# Nanobody mutations against a halobacterial aldolase

The target is an aldolase from Halobacteria.

Target sequence: MSRENKVRERLESGGNVLGARAETMSPVLVEVYGRLGYDFVWLDFEHAGASPYDSTALDPLVRAAESTDIELLVRVPHGEPPLVHKVLDAGVSTLLVPRVESADQVERAVRAARFEFDGEPGDRGWGGGRPTAWGADAENFTERQDEQVLVGAMIESAAAVADVEEILSVPHLGFAFIGANDLSVSLGHPQETDHPEVVDAIERIESACLDANVPFGAPKHDTDAAAAALEDGYSVLRVGDEVGSVREVLGDRLEALR

Starting nanobody, numbered sequentially: QVQLQESGGGLVQAGGSLRLSCTVSGRGILKFALGWFRQAAGKGREFVAAMGGSGSKTYHTDSVKGRFTISKDSAKNTMYLQMNSLKPEDTAVYYCAHYKRAINVYSPSNVGNWGQGTQVTVSS

Predicted structure:
């Protein structure tokens, strides 16, 4: 019953993953993205949506993802163990931790997601639930979960940039994701993502990921920019969103007919 | 899907030179840390040289320092190992490597993808 995390598999083999944001958190949209062939759906519980502690809110999204063999990439509001446990036990396999400021913070989240961490016990507890097929498939559950769970860290603060090499050294960290907007705010240049200090910080993050062989990503909604990013070593791209796409396509149609 | 393909091996007399090539498939993979390992008959794979993703950092095992040079050519999507002043003890199958994580570039256990290898034979 347990599925492979295809995002994890693609990244570990040196491939690329493309996804889109679903702001309304509709199971229908998860199915649509899956049938389109996206690798993941971005679900943002940091800034929007229902509580990630509410497993009943996650359940229809996980079902929709399972029905179309697409991964959910869930951005949680933090990486503390109770939340990590709740989200993983609901059947999510890919987490993104925002507002990372240190390697210790990243390690705490990764330990919370795992039964074994770097040869020692991790901090994930046995919760049962969807990953065990509600008890029907518990054979080697801890090993199977440690092989499937993927934890990413958003690098979006001056503190994280200063500690980036240590962050990227955390065992089992799966990927980094560059948050240029929040980074610009942290550097004192809000909404100025093209400011030289912000650009230099992004380049430092990119170089660190390339040197550590850690997969990394960013939002890239322009297709030429996305293609260039892939050539530059980006492997996790959020290439669109639900609300903006509806506004653009249906807004353009309305405008063209008036 | 990282794929690595070596070429340029062969037979050479001691003191000679060879240049090995590793053609890398997969978007952006040449931008990451990559390395060369070698395996002499009856031995394990051992580190030869590596180049960091940023391009400014290179690593060499002591026995090849000053003789071997690692480089990358982005236009050809290829990594090179220039081997000069070759010695009989350099005889081995040489492998191009893409690391899982580049925390320790010296260890073959940190390699996620290997090429098929190319034989280098140095005669006395």
């Amino acid at each position: 019953m347990s599925r492979e995390n295809k995002v994890r598999e693609r990244l570990e083999s040196g491939g690329n993953v493309l996804g889109a944001r679903a702001e309304t958190m509709s199971p229908v949209l998860v199915e649509v993205y899956g049938r389109l062939g996206y690798d993941f759906v971005w679900l943002d519980f940091e800034h929007a949506g229902a509580s990630p502690y509410d497993s009943t809110a996650l359940d229809p999204l996980v079902r929709a993802a399972e029905s179309t063999d697409i991964e959910l990439l869930v951005r949680v509001p933090h990486g503390e163990p109770p939340l990590v446990h709740k989200v993983l036990d609901a059947g999510v396999s890919t987490l993104l931790v925002p507002r990372v400021e240190s390697a210790d913070q990243v390690e705490r989240a990764v330990r919370a997601a795992r039964f074994e961490f770097d040869g020692e016990p991790g901090d994930r507890g046995w919760g049962g639930g969807r990953p065990t097929a509600w008890g029907a498939d518990a054979e080697n559950f801890t090993e199977r979960q440690d092989e499937q769970v993927l934890v990413g860290a958003m690098i979006e603060s001056a503190a994280a940039v200063a500690d980036v090499e240590e962050i990227l050294s955390v065992p089992h960290l799966g990927f980094a994701f560059i948050g240029a907007n929040d980074l610009s705010v942290s550097l004192g240049h809000p909404q100025e993502t093209d400011h030289p200090e912000v650009v230099d910080a992004i380049e430092r993050i990119e170089s660190a990921c390339l040197d550590a062989n850690v997969p990394f990503g960013a939002p890239k909604h322009d297709t030429d920019a996305a293609a260039a990013a892939l050539e530059d070593g980006y492997s996790v791209l959020r290439v669109g969103d639900e609300v903006g796409s509806v506004r653009e396509v249906l807004g353009d149609r309305l405008e063209a007919l008036r | 899907q990282v794929q690595l393909q070596e070429s340029g091996g062969g037979l050479v007399q001691a003191g000679g030179s060879l240049r090995l090539s590793c053609t890398v498939s997969g978007r952006g993979i040449l931008k990451f840390a990559l390395g060369w390992f070698r395996q002499a008959a009856g031995k394990g794979r051992e580190f030869v040289a590596a180049m960091g993703g940023s391009g400014s950092k290179t690593y060499h095992t002591d026995s090849v320092k000053g003789r071997f040079t690692i480089s990358k050519d982005s236009a050809k999507n290829t990594m090179y190992l220039q081997m000069n002043s070759l010695k009989p003890e350099d005889t081995a199958v040489y492998y191009c490597a893409h690391y899982k994580r580049a925390i320790n570039v010296y260890s073959p256990s940190n390699v996620g993808n290997w090429g098929q290898g190319t034989q280098v034979t140095v005669s006395s």

All structures and binding outcomes here come from computation rather than measurement.

## The surface around target residues 210–216

Q: The binder's Gly53 hydrogen-bonds through its backbone to target Asp211, while its Ala102 rests against target Ala212 and Asn213, sharing a backbone hydrogen bond with Ala212. What do G53V and A102K do?

A: The variant is a far poorer predicted binder, with no reliable pose. Both small residues bring their backbones close to the target, probably leaving little room for larger side chains.

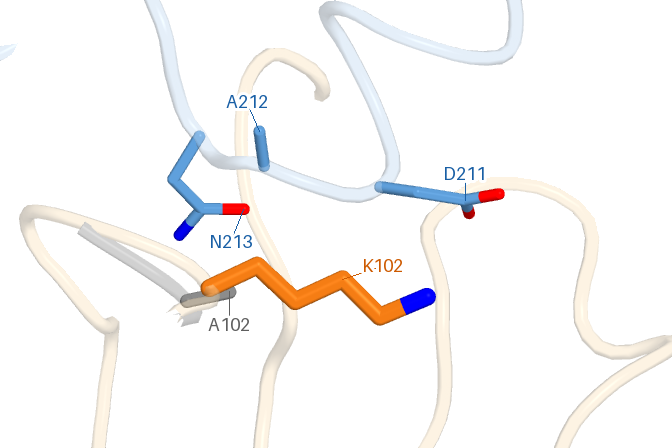
A102K laid onto the parent's pose near Asp211, Ala212 and Asn213, with the old side chain gray, the new one orange and target residues blue. These views use one predicted model apiece and draw its polar contacts as dashes; only those that persist from model to model count as bonds in the text.

Q: Binder Phe32 sits against target Leu210, Asn213, Phe216 and Gly233, and Ala33 makes backbone hydrogen bonds to target Leu210 and Asn213. How do F32Y and A33L fare?

A: Predicted affinity increases, and this becomes the parent sequence. Tyr32 keeps the ring's contacts and adds a hydrogen bond to the target's Gly233 backbone, while Leu33 preserves the backbone bonds. The added hydroxyl is a plausible cause, though neither mutation is tested alone.

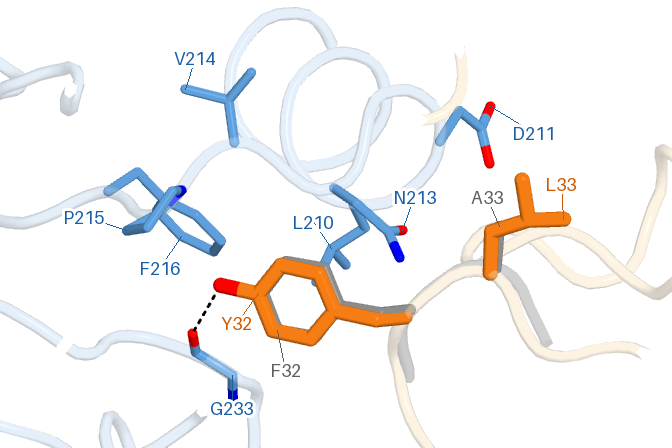
F32Y and A33L beside target Leu210, Asn213, Phe216 and Gly233.

Q: Neither Leu30 nor Asn104 of the binder touches the target consistently. What follows from L30I and N104D?

A: The pair is predicted to stabilize the complex and is carried forward. Neither new residue makes steady contact, but binder Lys31 gains a salt bridge to target Asp232. Any benefit is probably indirect, perhaps through loop shape.

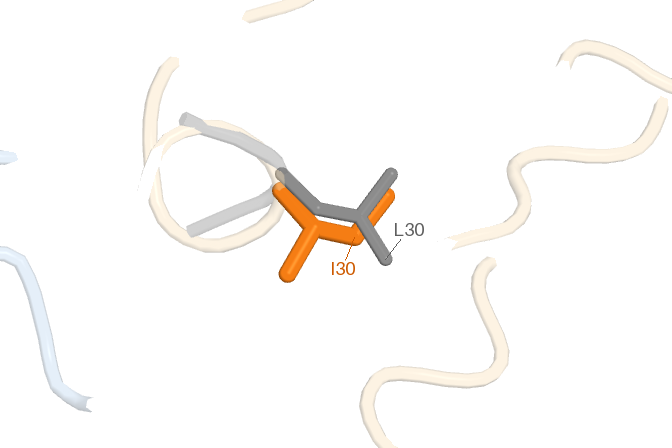
L30I, with no target residue close enough to draw.

## CDR1 and CDR3 along the target's loops

Q: Binder Gly28 grazes target Leu230, Glu231 and Gly233. Arg101 hydrogen-bonds to the backbone of target Leu168 and Leu173 and lies against Val214. What happens with G28S and R101K?

A: Predicted affinity decreases sharply. Lys101 retains arginine's contacts and also reaches target Val170, while Ser28 bonds to the target's Leu230 backbone and meets Gly233. Binder Lys31, however, loses target Leu210 and Asp232, suggesting that a side chain at 28 displaces CDR1.

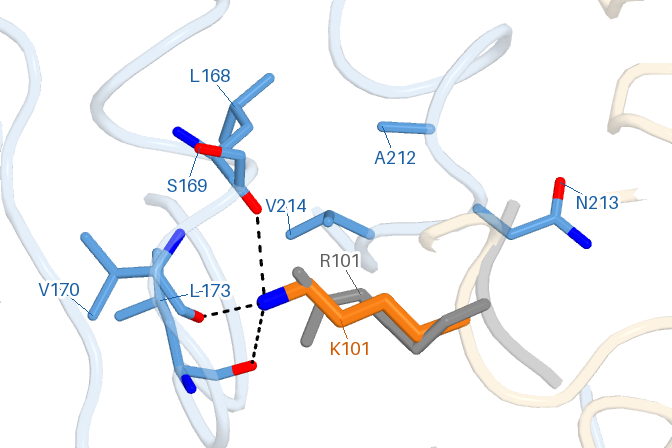
R101K among target Leu168, Val170, Leu173 and Val214.

Q: Binder Tyr32 fills the patch between target Leu210, Phe216 and Gly233, while Ile30 and Tyr106 lack steady contacts. What is the effect of I30M, Y32R and Y106E?

A: They are predicted to destabilize the complex greatly. Arg32 hydrogen-bonds to target Gly14, Asn16, Gly233 and Ser235 but abandons the ring's packing, and Met30 and Glu106 find no lasting partner. Polar bonds, which compete with water, probably cannot replace the buried ring.

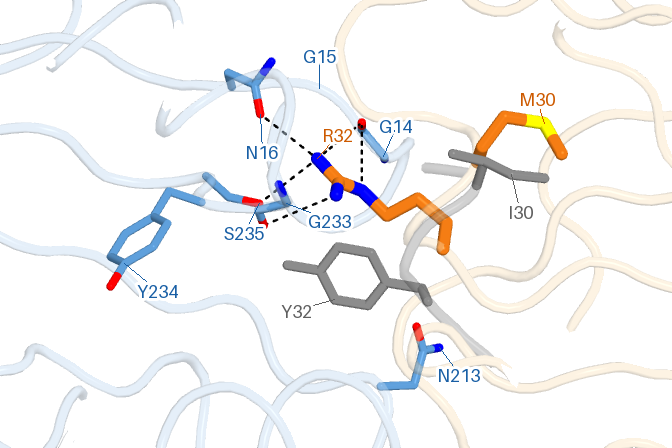
Y32R and I30M, with target Gly14, Asn16, Gly233 and Ser235.

Q: Binder Ile29 leans on target Gly14, whereas Val105 and Tyr106 make no consistent contact. How do I29L, V105I and Y106E compare with the parent sequence?

A: This variant is a better predicted binder and becomes the parent sequence. Leu29 still touches target Gly14, and Ile105 and Glu106 have no steady partners. Binder Ser54, His98 and Lys100 gain contacts with target Ser207, Gly14 and Glu12, respectively, while Leu33 and Gly53 each lose a backbone bond. The binder may settle differently, but the contacts single out no mutation.

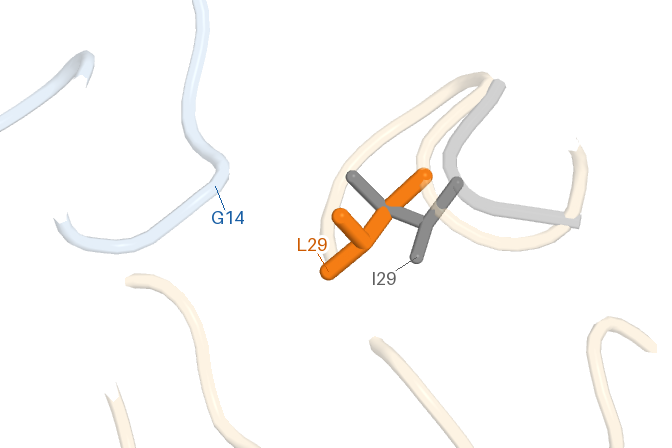
I29L next to target Gly14.

## The helices bearing target Asp211 and Glu231

Q: Binder Arg27 forms a salt bridge with target Glu231, touches Leu230 and bonds to the Ala227 backbone. Binder Tyr32 occupies the target's Leu210 patch, and Ala102 adjoins target Ala212. What do R27E, Y32W and A102Q bring?

A: The result is a much poorer predicted binder that cannot be placed reliably. Glu27 could repel target Glu231, and either larger side chain could crowd its site, but these causes cannot be separated.

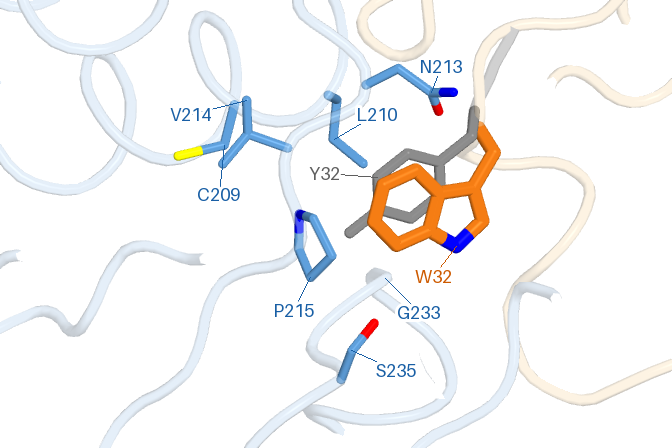
Y32W near target Leu210, Asn213 and Gly233.

Q: Binder Ser54 touches target Ser207 and bonds to Asp211 through both backbone and hydroxyl. Arg101 bonds to the target backbone at Leu168, Val170 and Leu173. What comes of S54A and R101G?

A: Predicted affinity decreases. Ala54 keeps its other contacts but lacks the hydroxyl bond, and Gly101 only brushes target Ala212 and Asn213. Removing hydrogen-bond donors from these oxygen-rich sites likely explains the loss.

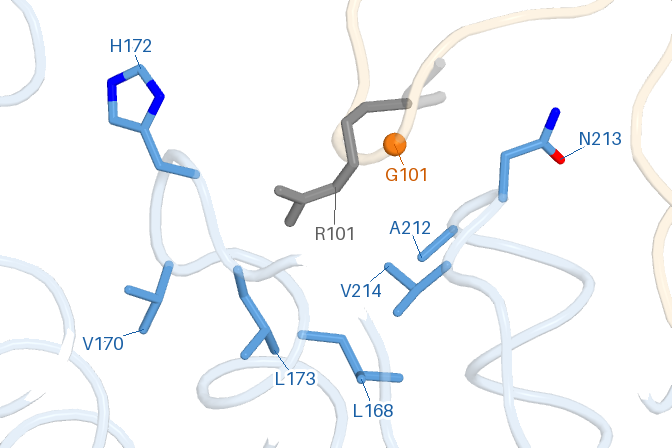
R101G with target Leu168, Val170, Leu173, Ala212 and Asn213.

Q: Binder Arg27 pairs with target Glu231, and His98 rests on target Ser13 and Gly14. How does the complex respond to R27Y and H98K?

A: The mutations are predicted to destabilize it. Tyr27 lies against target Leu230 and Glu231 without the salt bridge or the Ala227 bond, and Lys98 loses steady contact. Packing alone seems a poor substitute for positive charge at 27, although Lys98 may share the blame.

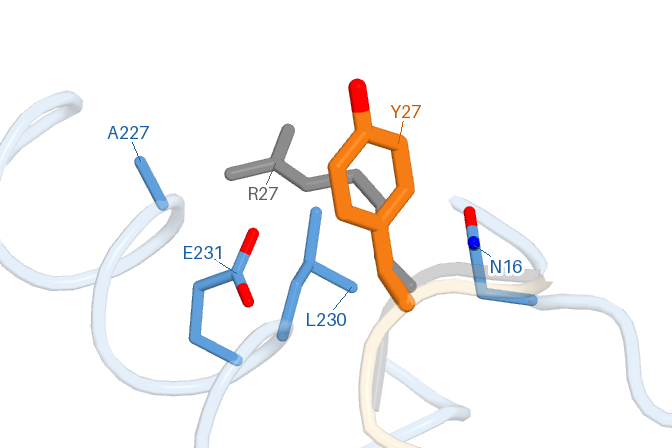
R27Y beside target Ala227, Leu230 and Glu231.

Q: Binder Tyr32 covers target Leu210 and Phe216, and Ser54 hydrogen-bonds to target Asp211. What about Y32E with S54T?

A: Predicted affinity decreases steeply, and no dependable pose emerges. A carboxylate probably suits the partly hydrophobic patch badly. Threonine keeps a hydroxyl, but its own effect is unknown.

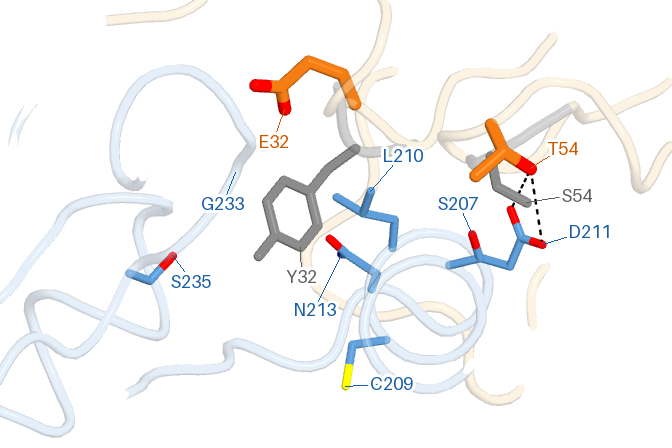
Y32E and S54T near target Ser207, Leu210, Asp211 and Gly233.

Q: Binder Tyr32 and Ala102 both contact target Asn213, and Ala102 also bonds to the Ala212 backbone. How do Y32R and A102L perform?

A: They give a far poorer predicted binder. Arg32 again gives up the ring's packing for bonds to target Gly14 and Asn16. Leu102 loses the Ala212 bond and scarcely reaches Asn213, suggesting that its bulk holds the backbone away.

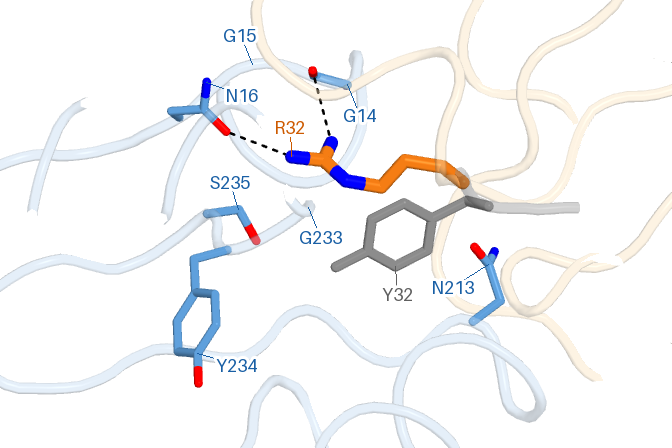
Y32R with target Gly14, Asn16, Asn213 and Gly233.

## The surface from target Gly14 to Leu230

Q: Binder Gly26 skims target Gly14, and Gly28 shares a backbone hydrogen bond with target Leu230. What do G26S and G28V change?

A: They are predicted to destabilize the complex severely. Ser26 bonds to the target's Gly14 backbone, but Val28 makes only glancing contacts, and binder Arg27 loses target Ala227 and Leu230. This turn may need glycine's small size or flexibility.

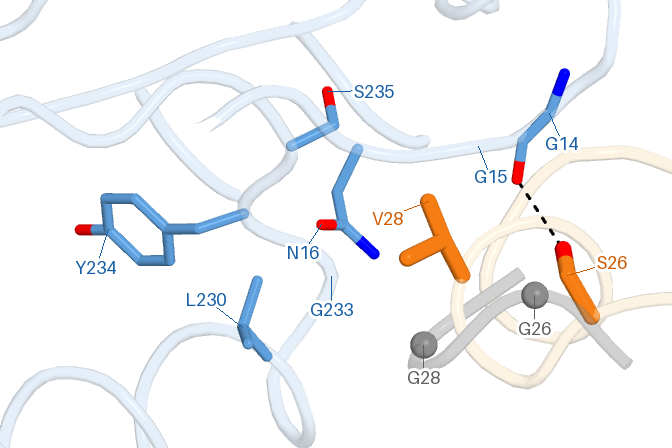
G28V and G26S near target Gly14, Asn16, Leu230 and Gly233.

Q: Binder Leu29 touches target Gly14, Tyr32 covers the target's Leu210 patch, and Ala102 bonds to target Ala212. What results from L29F, Y32P and A102P?

A: Predicted affinity decreases greatly, with no trustworthy pose. Proline constrains the backbone, lacks an amide hydrogen and offers no aromatic face, so it could disrupt either site. The role of Phe29 is unresolved.

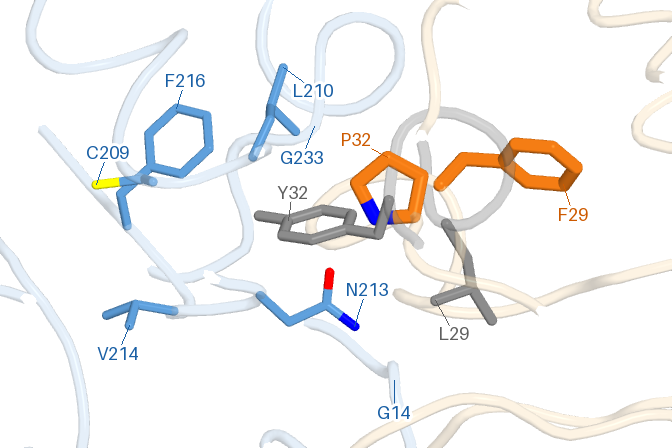
Y32P and L29F laid onto the parent's pose, with target Gly14, Leu210, Phe216 and Gly233.

Q: Binder Arg27 engages target Ala227, Leu230 and Glu231, while Gly112 lightly touches target Glu12 and Ser13. How do R27G and G112L fare?

A: The variant is a much poorer predicted binder. Leu112 settles against target Ser13, but Gly27 has no steady contact, and binder Gly28 loses its bond to target Leu230. Arginine probably helps anchor this stretch of CDR1.

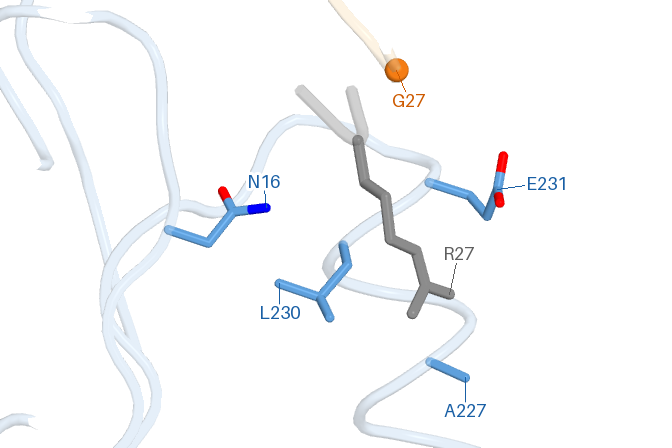
R27G near target Ala227, Leu230 and Glu231.

Q: Binder Arg101 bonds to the target backbone at Leu168, Val170 and Leu173, and Ala102 fits against target Ala212. What do R101F and A102W do?

A: Predicted affinity decreases drastically. Phe101 moves to a patch including target Leu11, Leu150 and Pro215, and Trp102 meets target Pro171 and His172. The new packing apparently cannot repay the hydrogen bonds lost at both positions.

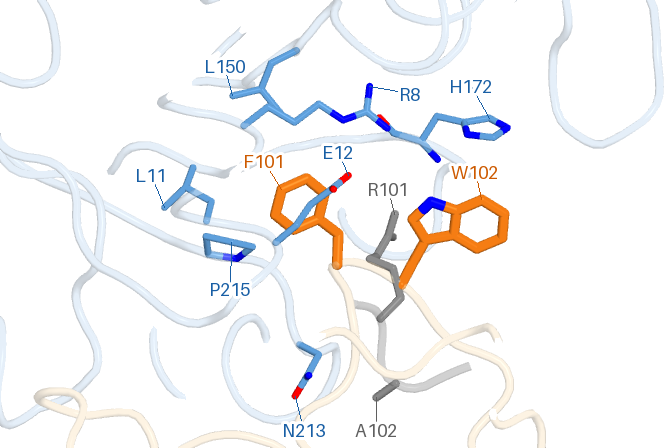
R101F and A102W with target Leu11, Leu150, His172 and Pro215.

Q: Binder Gly28 bonds to the target's Leu230 backbone, and Gly112 grazes target Glu12 and Ser13. What follows from G28S and G112R?

A: The pair is predicted to destabilize the complex strongly. Ser28 bonds to the target backbone at Leu230 and Tyr234, and Arg112 touches target Glu12. Binder Arg27 loses its bonds to target Glu231 and Ala227, again suggesting that a side chain at 28 shifts CDR1.

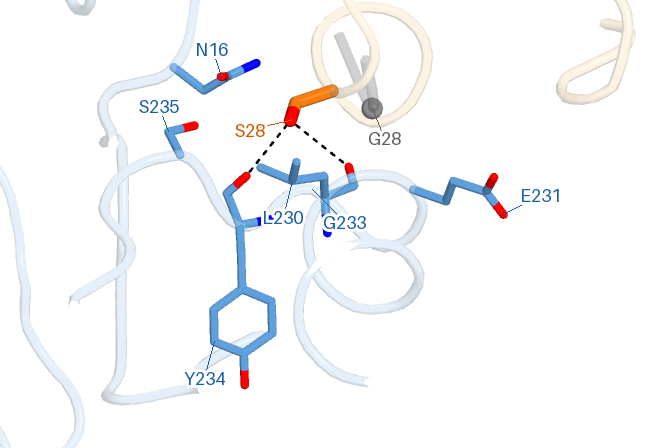
G28S among target Leu230, Glu231, Gly233 and Tyr234.

## The whole interface

The best design carries I29L, L30I, F32Y, A33L, N104D, V105I and Y106E. It is a far better predicted binder than the start, with a confidently modelled interface.

Final sequence: QVQLQESGGGLVQAGGSLRLSCTVSGRGLIKYLLGWFRQAAGKGREFVAAMGGSGSKTYHTDSVKGRFTISKDSAKNTMYLQMNSLKPEDTAVYYCAHYKRAIDIESPSNVGNWGQGTQVTVSS

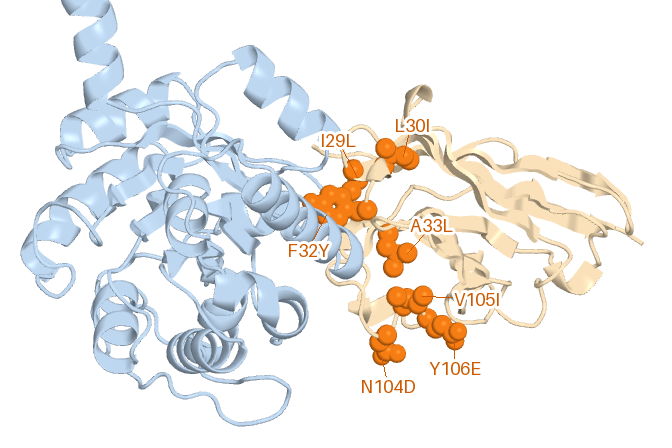
The final complex, with the target pale blue, the binder pale orange and side chains that differ from the start as orange spheres.

Since mutations always come in groups, preferences at single positions are inferences. The predictions favor tyrosine at binder position 32, covering target Leu210 and Phe216 while bonding to Gly233. They favor arginine at 27 for target Glu231, and a long, positive hydrogen-bond donor at 101 for the target backbone from Leu168 to Leu173. Binder Ser54 suits target Asp211, and leucine at 29 and histidine at 98 fit against target Gly14.

Where the backbones meet, the predictions favor small residues: binder Gly28 at target Leu230, and binder Ala102 at target Ala212. They argue against enlarging either, putting charge, proline or tryptophan at 32, or trading the arginines' polar bonds for aromatic packing.